# Side-chain swaps in a minibinder against thioredoxin

The target is thioredoxin from Enterobacterales, a small protein that reduces disulfide bonds in other proteins.

Target sequence: MNKIIELTDQNFEEQVLNSKSFFLVDFWAQWCNPCKILAPILEEISKEYSNKVIVGKLNIEENPNTAPVYSIRSIPTLLLFNNSEVLATKVGAVSKLELKEFLDENIN

The site takes in the target's exposed Trp31 and neighbouring Cys32 and Pro34, a patch from Ile60 to Pro68, the loop from Ser71 to Ile75, and the region around Val91. The binder has 72 residues and meets this surface with its first helix and three strands.

Starting binder sequence: SMLFKSEEEYFAKIDEYIERFKKIAKEVGNEDAYLFNAPKNDGESLLMAFLLNGKSTKAKDFEELRELLKNN

None of these binders has been made or assayed, so all structures and outcomes are predictions. Each trial is compared with the reference, the best design so far.

## 1. Position 58

With proline in place of Lys58, the binder's hold on the target is predicted to tighten. Both residues rest against target Trp31 from strand 3, and binder Asn37 loses one hydrogen bond to the backbone of target Arg73. A compact, rigid ring may suit the flat indole better than a flexible, charged chain. This variant becomes the reference.

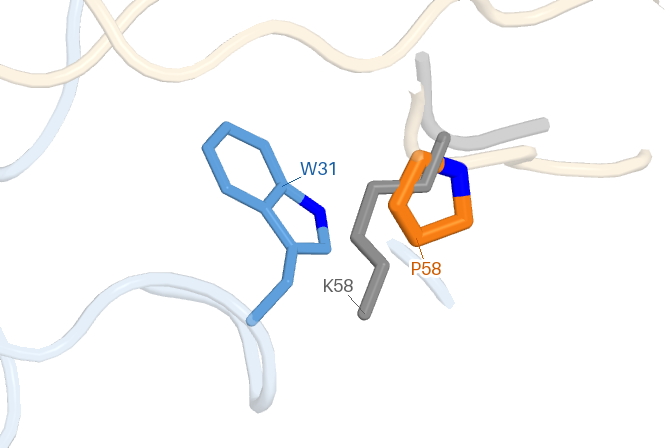
Proline (new, orange) in place of Lys58 (old, gray), with target Trp31 (blue). Here and below, any dashes link polar atoms that lie close in one sampled model; the discussion ignores those that don't recur across predictions.

## 2. Position 38

Isoleucine in place of Ala38: predicted binding deteriorates. On strand 1, alanine nestles against target Trp31, Cys32 and Ile75. Isoleucine also reaches target Pro34, but binder Pro39 loses that same partner, while binder Phe36 and Leu47 leave target Trp31. The extra bulk seems to displace its neighbours.

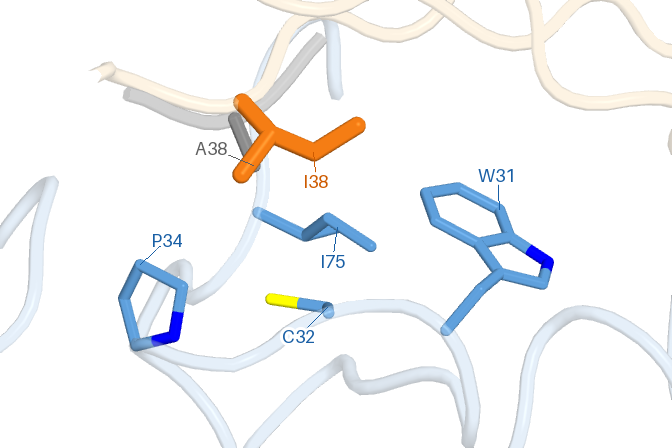
Isoleucine in place of Ala38, with target Trp31, Cys32, Pro34 and Ile75.

## 3. Position 39

If leucine goes in place of Pro39, the reference is expected to be by far the better binder. Proline lies against target Pro34, whereas the variant cannot be placed reliably. Proline's shape or backbone restraint may matter on strand 1.

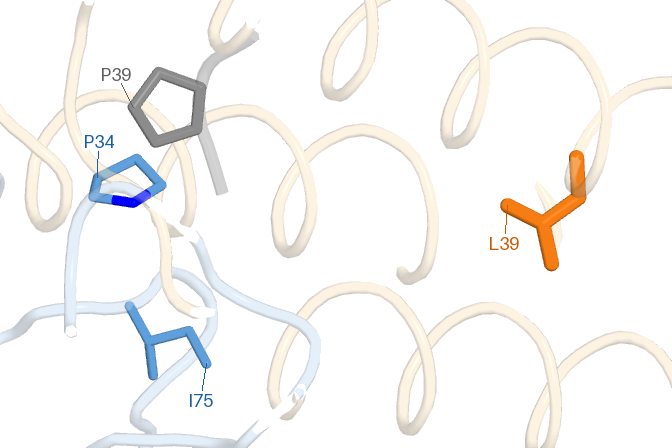
Leucine in place of Pro39, overlaid on the reference pose, with target Pro34 and Ile75.

## 4. Position 38

The binder receives methionine in place of Ala38, and modelled binding declines. Methionine gains target Pro34 but gives up target Ile75. Despite new hydrogen bonds elsewhere, binder Ile14, Phe36 and Pro39 each lose a contact, suggesting that even a flexible chain crowds this spot.

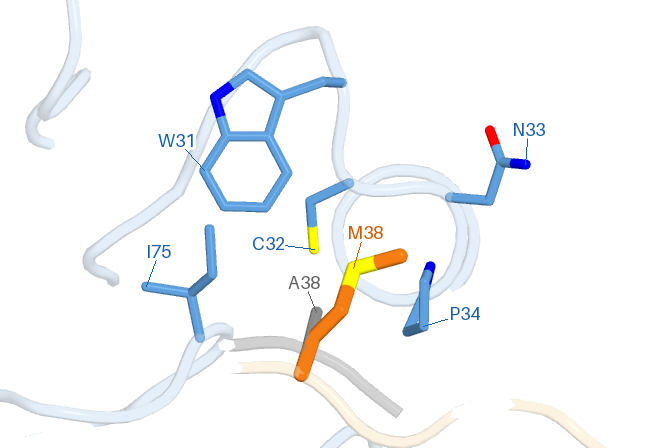
Methionine in place of Ala38, with target Trp31, Cys32, Pro34 and Ile75.

## 5. Positions 10 and 34

Carrying threonine in place of Tyr10 and aspartate in place of Tyr34, the binder is predicted to bind far less readily. In the reference, Tyr10 touches target Val91, while Tyr34 covers target Pro68, Ile72 and Arg73 and hydrogen-bonds to the Ile72 backbone. No dependable complex emerges, and either lost ring could be responsible.

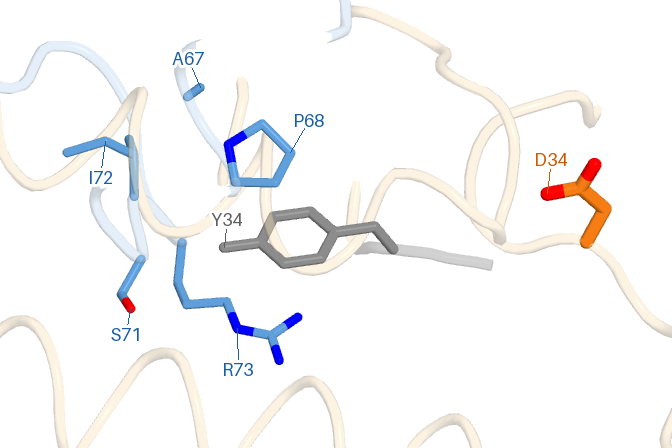
Aspartate in place of Tyr34, overlaid on the reference pose, with target Pro68, Ile72 and Arg73.

## 6. Positions 51 and 56

The computed outcome of isoleucine in place of Leu51 and arginine in place of Ser56 is a large loss of binding. The original residues, on strands 2 and 3, meet target Pro64 and Glu61 respectively. Arginine could in principle pair with glutamate, but the variant's placement is uncertain and the two effects cannot be separated.

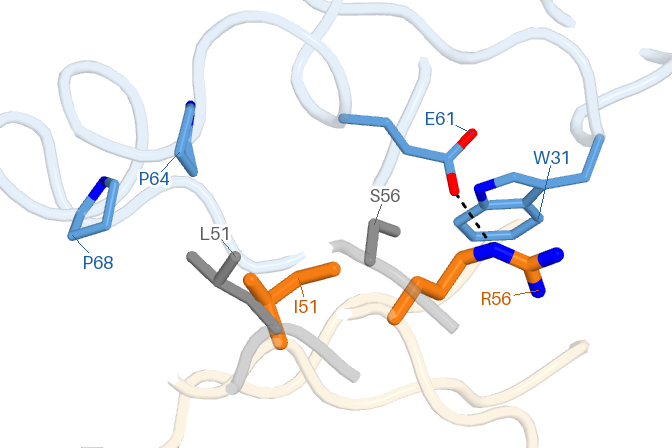
Isoleucine in place of Leu51 and arginine in place of Ser56, with target Glu61 and Pro64.

## 7. Positions 11 and 37

With isoleucine in place of Phe11 and arginine in place of Asn37, the binder's hold is expected to loosen greatly. Phe11 leans on target Val91 from helix 1, and Asn37 pairs its backbone with those of target Arg73 and Ile75. The variant has no trustworthy arrangement to show which swap does the damage.

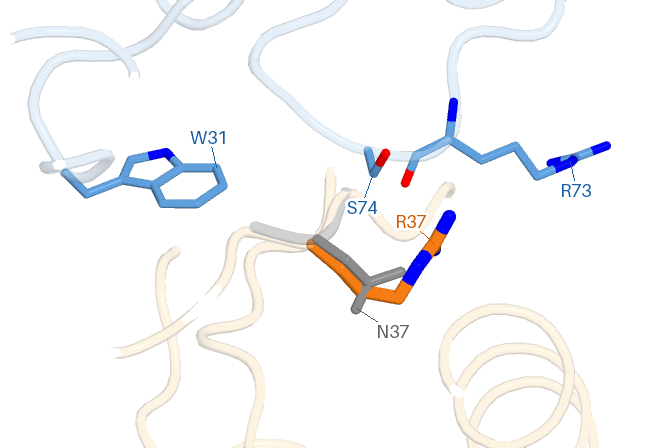
Arginine in place of Asn37, with target Trp31, Arg73 and Ser74.

## 8. Position 10

Glutamine in place of Tyr10: modelled binding falls below the reference. Tyrosine sits against target Val91 from helix 1, whereas glutamine only grazes target Val91 and Gly92. Binder Pro39 also parts from target Pro34. A slender polar chain probably covers valine less well than an aromatic ring.

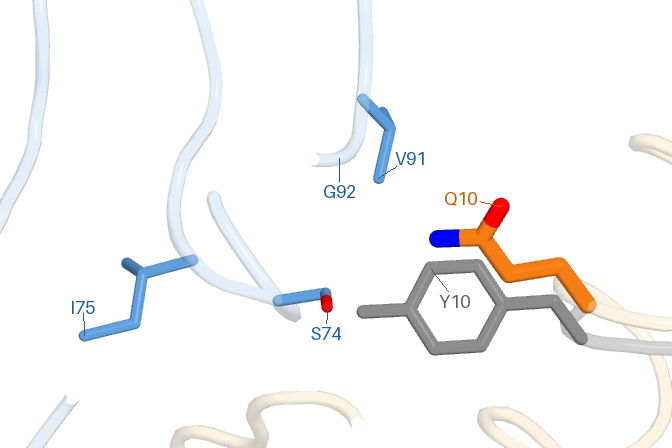
Glutamine in place of Tyr10, with target Val91 and Gly92.

## 9. Position 56

If valine goes in place of Ser56, the variant is predicted to outperform the reference. Both residues contact target Glu61. Binder Asn37 regains its hydrogen bond to target Arg73, while binder Glu7 loses its salt bridge to target Lys90. Valine's preference for strands may help, though the contacts give no clear explanation. The new reference carries Val56 and Pro58.

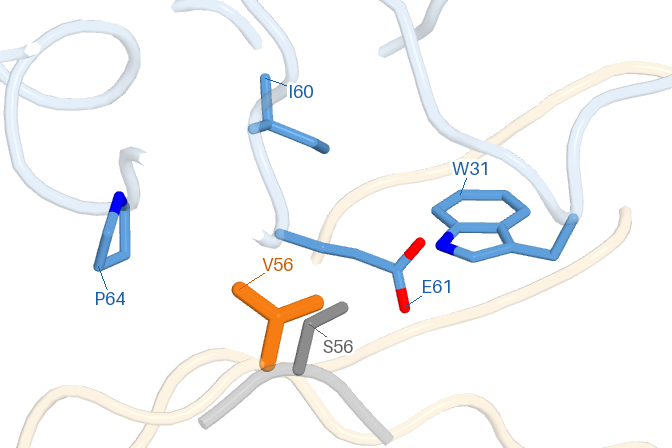
Valine in place of Ser56, with target Glu61 and Pro64.

## 10. Position 56

The binder takes lysine in place of Val56, and predicted binding declines steeply. Valine lies against target Glu61, so a salt bridge looks plausible, yet no reliable complex results. An opposite charge nearby is evidently no guarantee that a long side chain will fit.

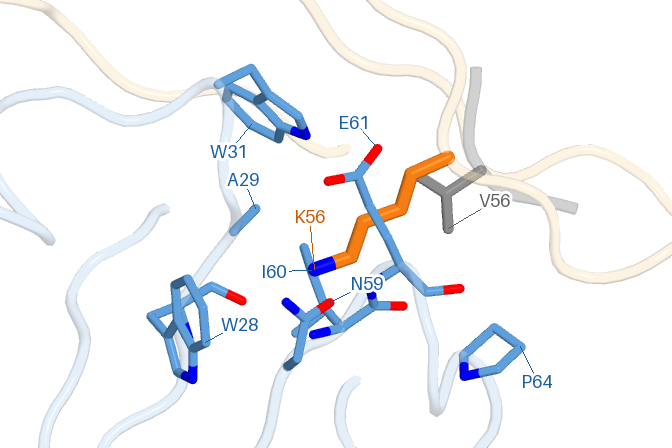
Lysine in place of Val56, overlaid on the reference pose, with target Glu61 and Pro64.

## 11. Positions 38 and 58

Given valine in place of Ala38 and asparagine in place of Pro58, the binder is expected to bind less readily. Valine adds target Pro34 and asparagine keeps target Trp31, but binder Phe36 loses target Trp31 and Ile72. This resembles the earlier apparent crowding, although removing proline may also contribute.

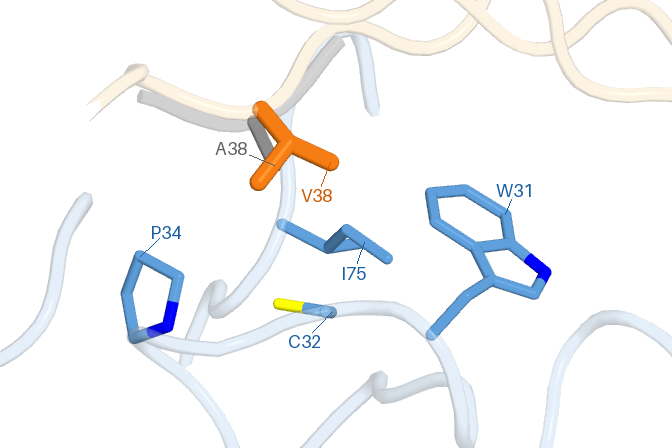
Valine in place of Ala38, with target Trp31, Cys32, Pro34 and Ile75.

## 12. Position 49

The predicted outcome of tryptophan in place of Ala49 is a loss of binding. From strand 2, alanine touches only target Trp31. Tryptophan adds target Ala29, Cys32, Ile75 and Glu61, hydrogen-bonding to the last. However, binder Ile14, Phe36 and Asn37 each lose an interaction, so the ring may gain its contacts at the expense of the overall fit.

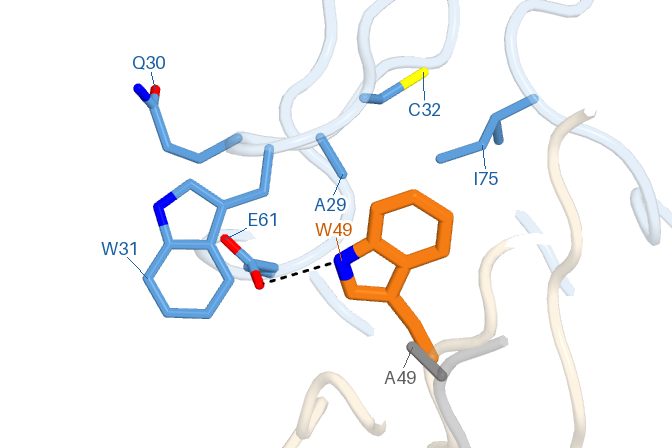
Tryptophan in place of Ala49, with target Ala29, Trp31, Cys32, Glu61 and Ile75.

## 13. Positions 10 and 38

With glutamine in place of Tyr10 and phenylalanine in place of Ala38, the modelled hold loosens sharply. Glutamine leaves target Val91 and finds no lasting partner. Phenylalanine adds target Pro34, while binder Phe36 and Leu47 lose target Trp31. Glutamine alone is unfavourable in trial 8, and crowding plausibly compounds the loss.

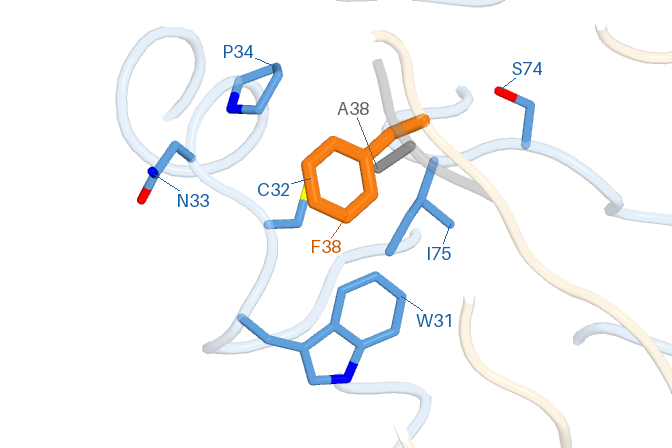
Phenylalanine in place of Ala38, with target Trp31, Cys32, Pro34 and Ile75.

## 14. Position 37

Leucine in place of Asn37: predicted binding holds about steady. Leucine keeps the backbone hydrogen bonds to target Arg73 and Ile75 and the contact with target Ser74, but lacks asparagine's side-chain hydrogen bond. Backbone pairing therefore seems the more important contribution. The reference retains asparagine.

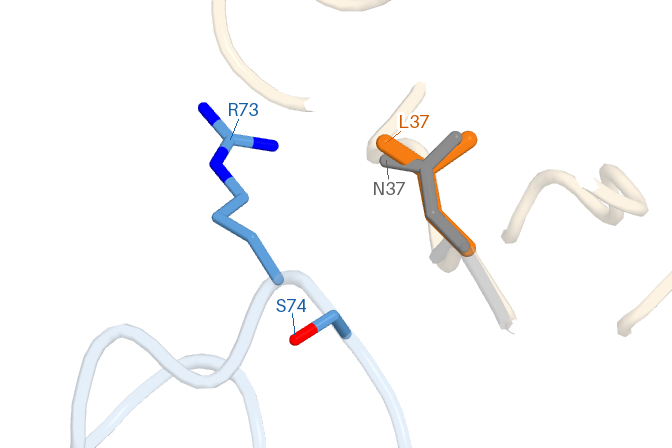
Leucine in place of Asn37, with target Arg73 and Ser74.

## 15. Positions 36 and 39

If arginine goes in place of Phe36 and isoleucine in place of Pro39, the reference is expected to bind far better. Phe36 fills a nonpolar patch formed by target Trp31, Ile60, Ala67, Pro68 and Ile72, and Pro39 meets target Pro34. The variant finds no convincing position. Burying a charge is probably costly, but neither swap is isolated.

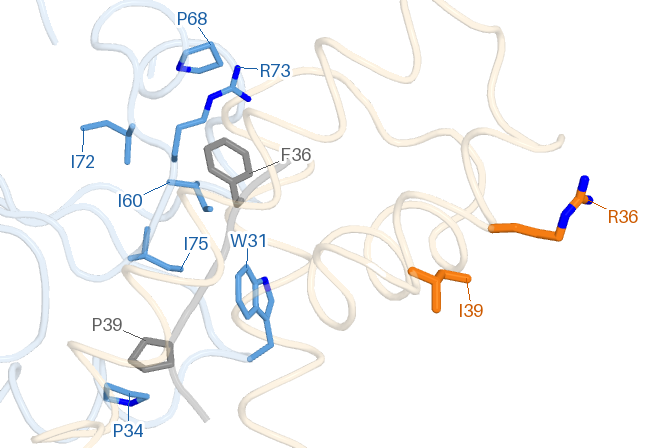
Arginine in place of Phe36 and isoleucine in place of Pro39, overlaid on the reference pose, with target Trp31, Pro34 and Ile72.

## 16. Position 11

The binder receives tryptophan in place of Phe11, and computed binding is essentially unchanged. Either ring rests on target Val91, although with tryptophan, binder Ile14 and Asn37 slip off target Ser74. There appears to be room for a larger aromatic here. The reference keeps phenylalanine.

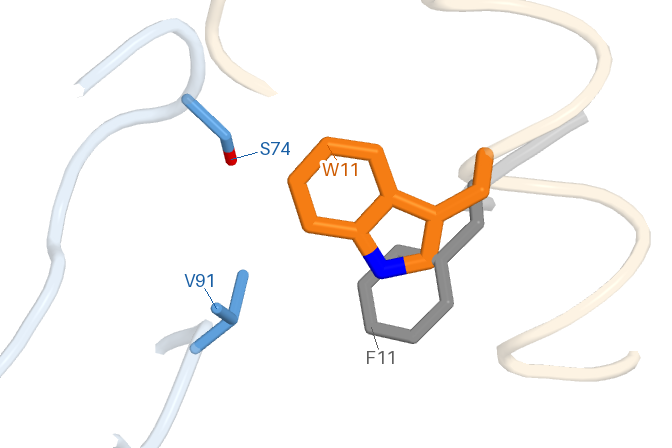
Tryptophan in place of Phe11, with target Ser74 and Val91.

## 17. Positions 14 and 39

Bearing valine in place of Ile14 and isoleucine in place of Pro39, the binder is predicted to bind much less readily. The original residues fit against target Ser74 and Pro34 respectively, whereas their replacements merely brush the surface. Either loss could matter, and a new hydrogen bond from binder Asn37 to target Ser74 apparently cannot compensate.

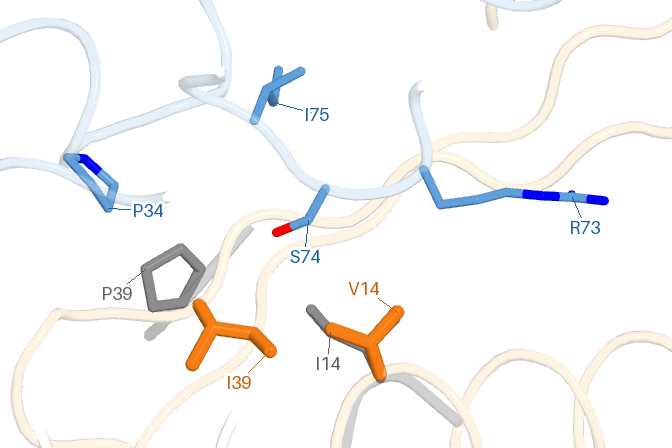
Valine in place of Ile14 and isoleucine in place of Pro39, with target Pro34 and Ser74.

## 18. Position 38

The modelled outcome of arginine in place of Ala38 is a severe loss of binding. Alanine fits against target Trp31, Cys32 and Ile75, but arginine yields no credible complex. It probably brings both excess bulk and charge into a tight, nonpolar space.

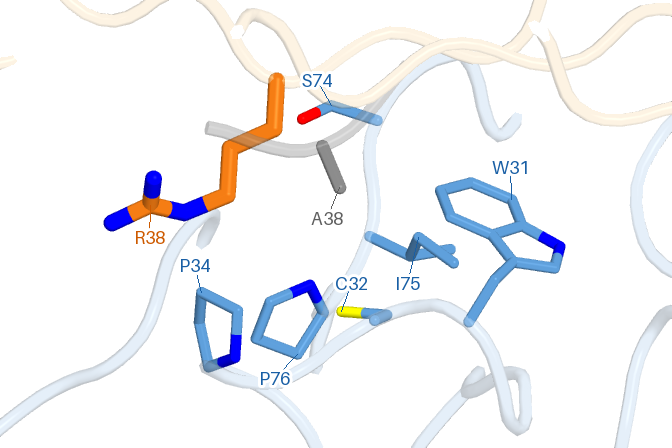
Arginine in place of Ala38, with target Trp31, Cys32 and Ile75.

## 19. Positions 3 and 47

With tyrosine in place of Leu3 and alanine in place of Leu47, the binder's hold is predicted to tighten. Leu3, in a loop, hardly reaches target Pro34, whereas tyrosine settles against it. Alanine preserves the strand 2 contact with target Trp31, and binder Met2 gains target Ile37. Aromatic rings often pair well with proline, but either swap could supply the gain. Both are kept.

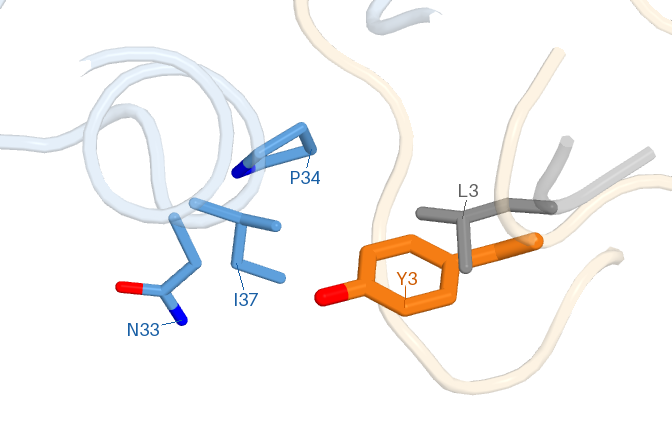
Tyrosine in place of Leu3, with target Asn33, Pro34 and Ile37.

## What the target wants from a binder

The best design, from trial 19, combines Tyr3, Ala47, Val56 and Pro58. It is predicted to bind far better than the start, with a confidently modelled interface.

Final binder sequence: SMYFKSEEEYFAKIDEYIERFKKIAKEVGNEDAYLFNAPKNDGESLAMAFLLNGKVTPAKDFEELRELLKNN

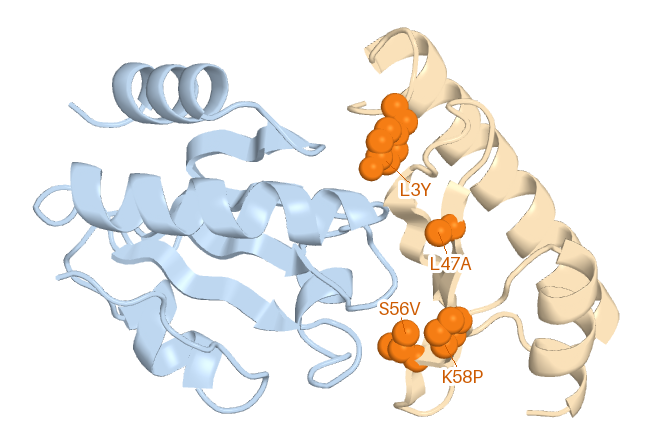
The final complex, with the target pale blue, the binder pale orange and side chains that differ from the start as orange spheres.

The predictions favor an interface built on binder strand 1: aromatic Tyr34 and Phe36 over the nonpolar patch around target Pro68, backbone pairing at position 37, a tiny alanine at 38 and proline at 39. The two aromatics are changed only in paired swaps, so their individual importance is less certain.

Around this core, the predictions favor aromatics at binder positions 10 and 11 near target Val91, valine at 56, and compact Ala49 and Pro58 against target Trp31. Binder Tyr3 and Ala47 are favored as a pair. They argue against enlarging binder Ala38, placing a bulky ring at 49, replacing Pro39 or putting a long, positive side chain at 56. On this surface, extra contacts are not expected to help when they dislodge the core.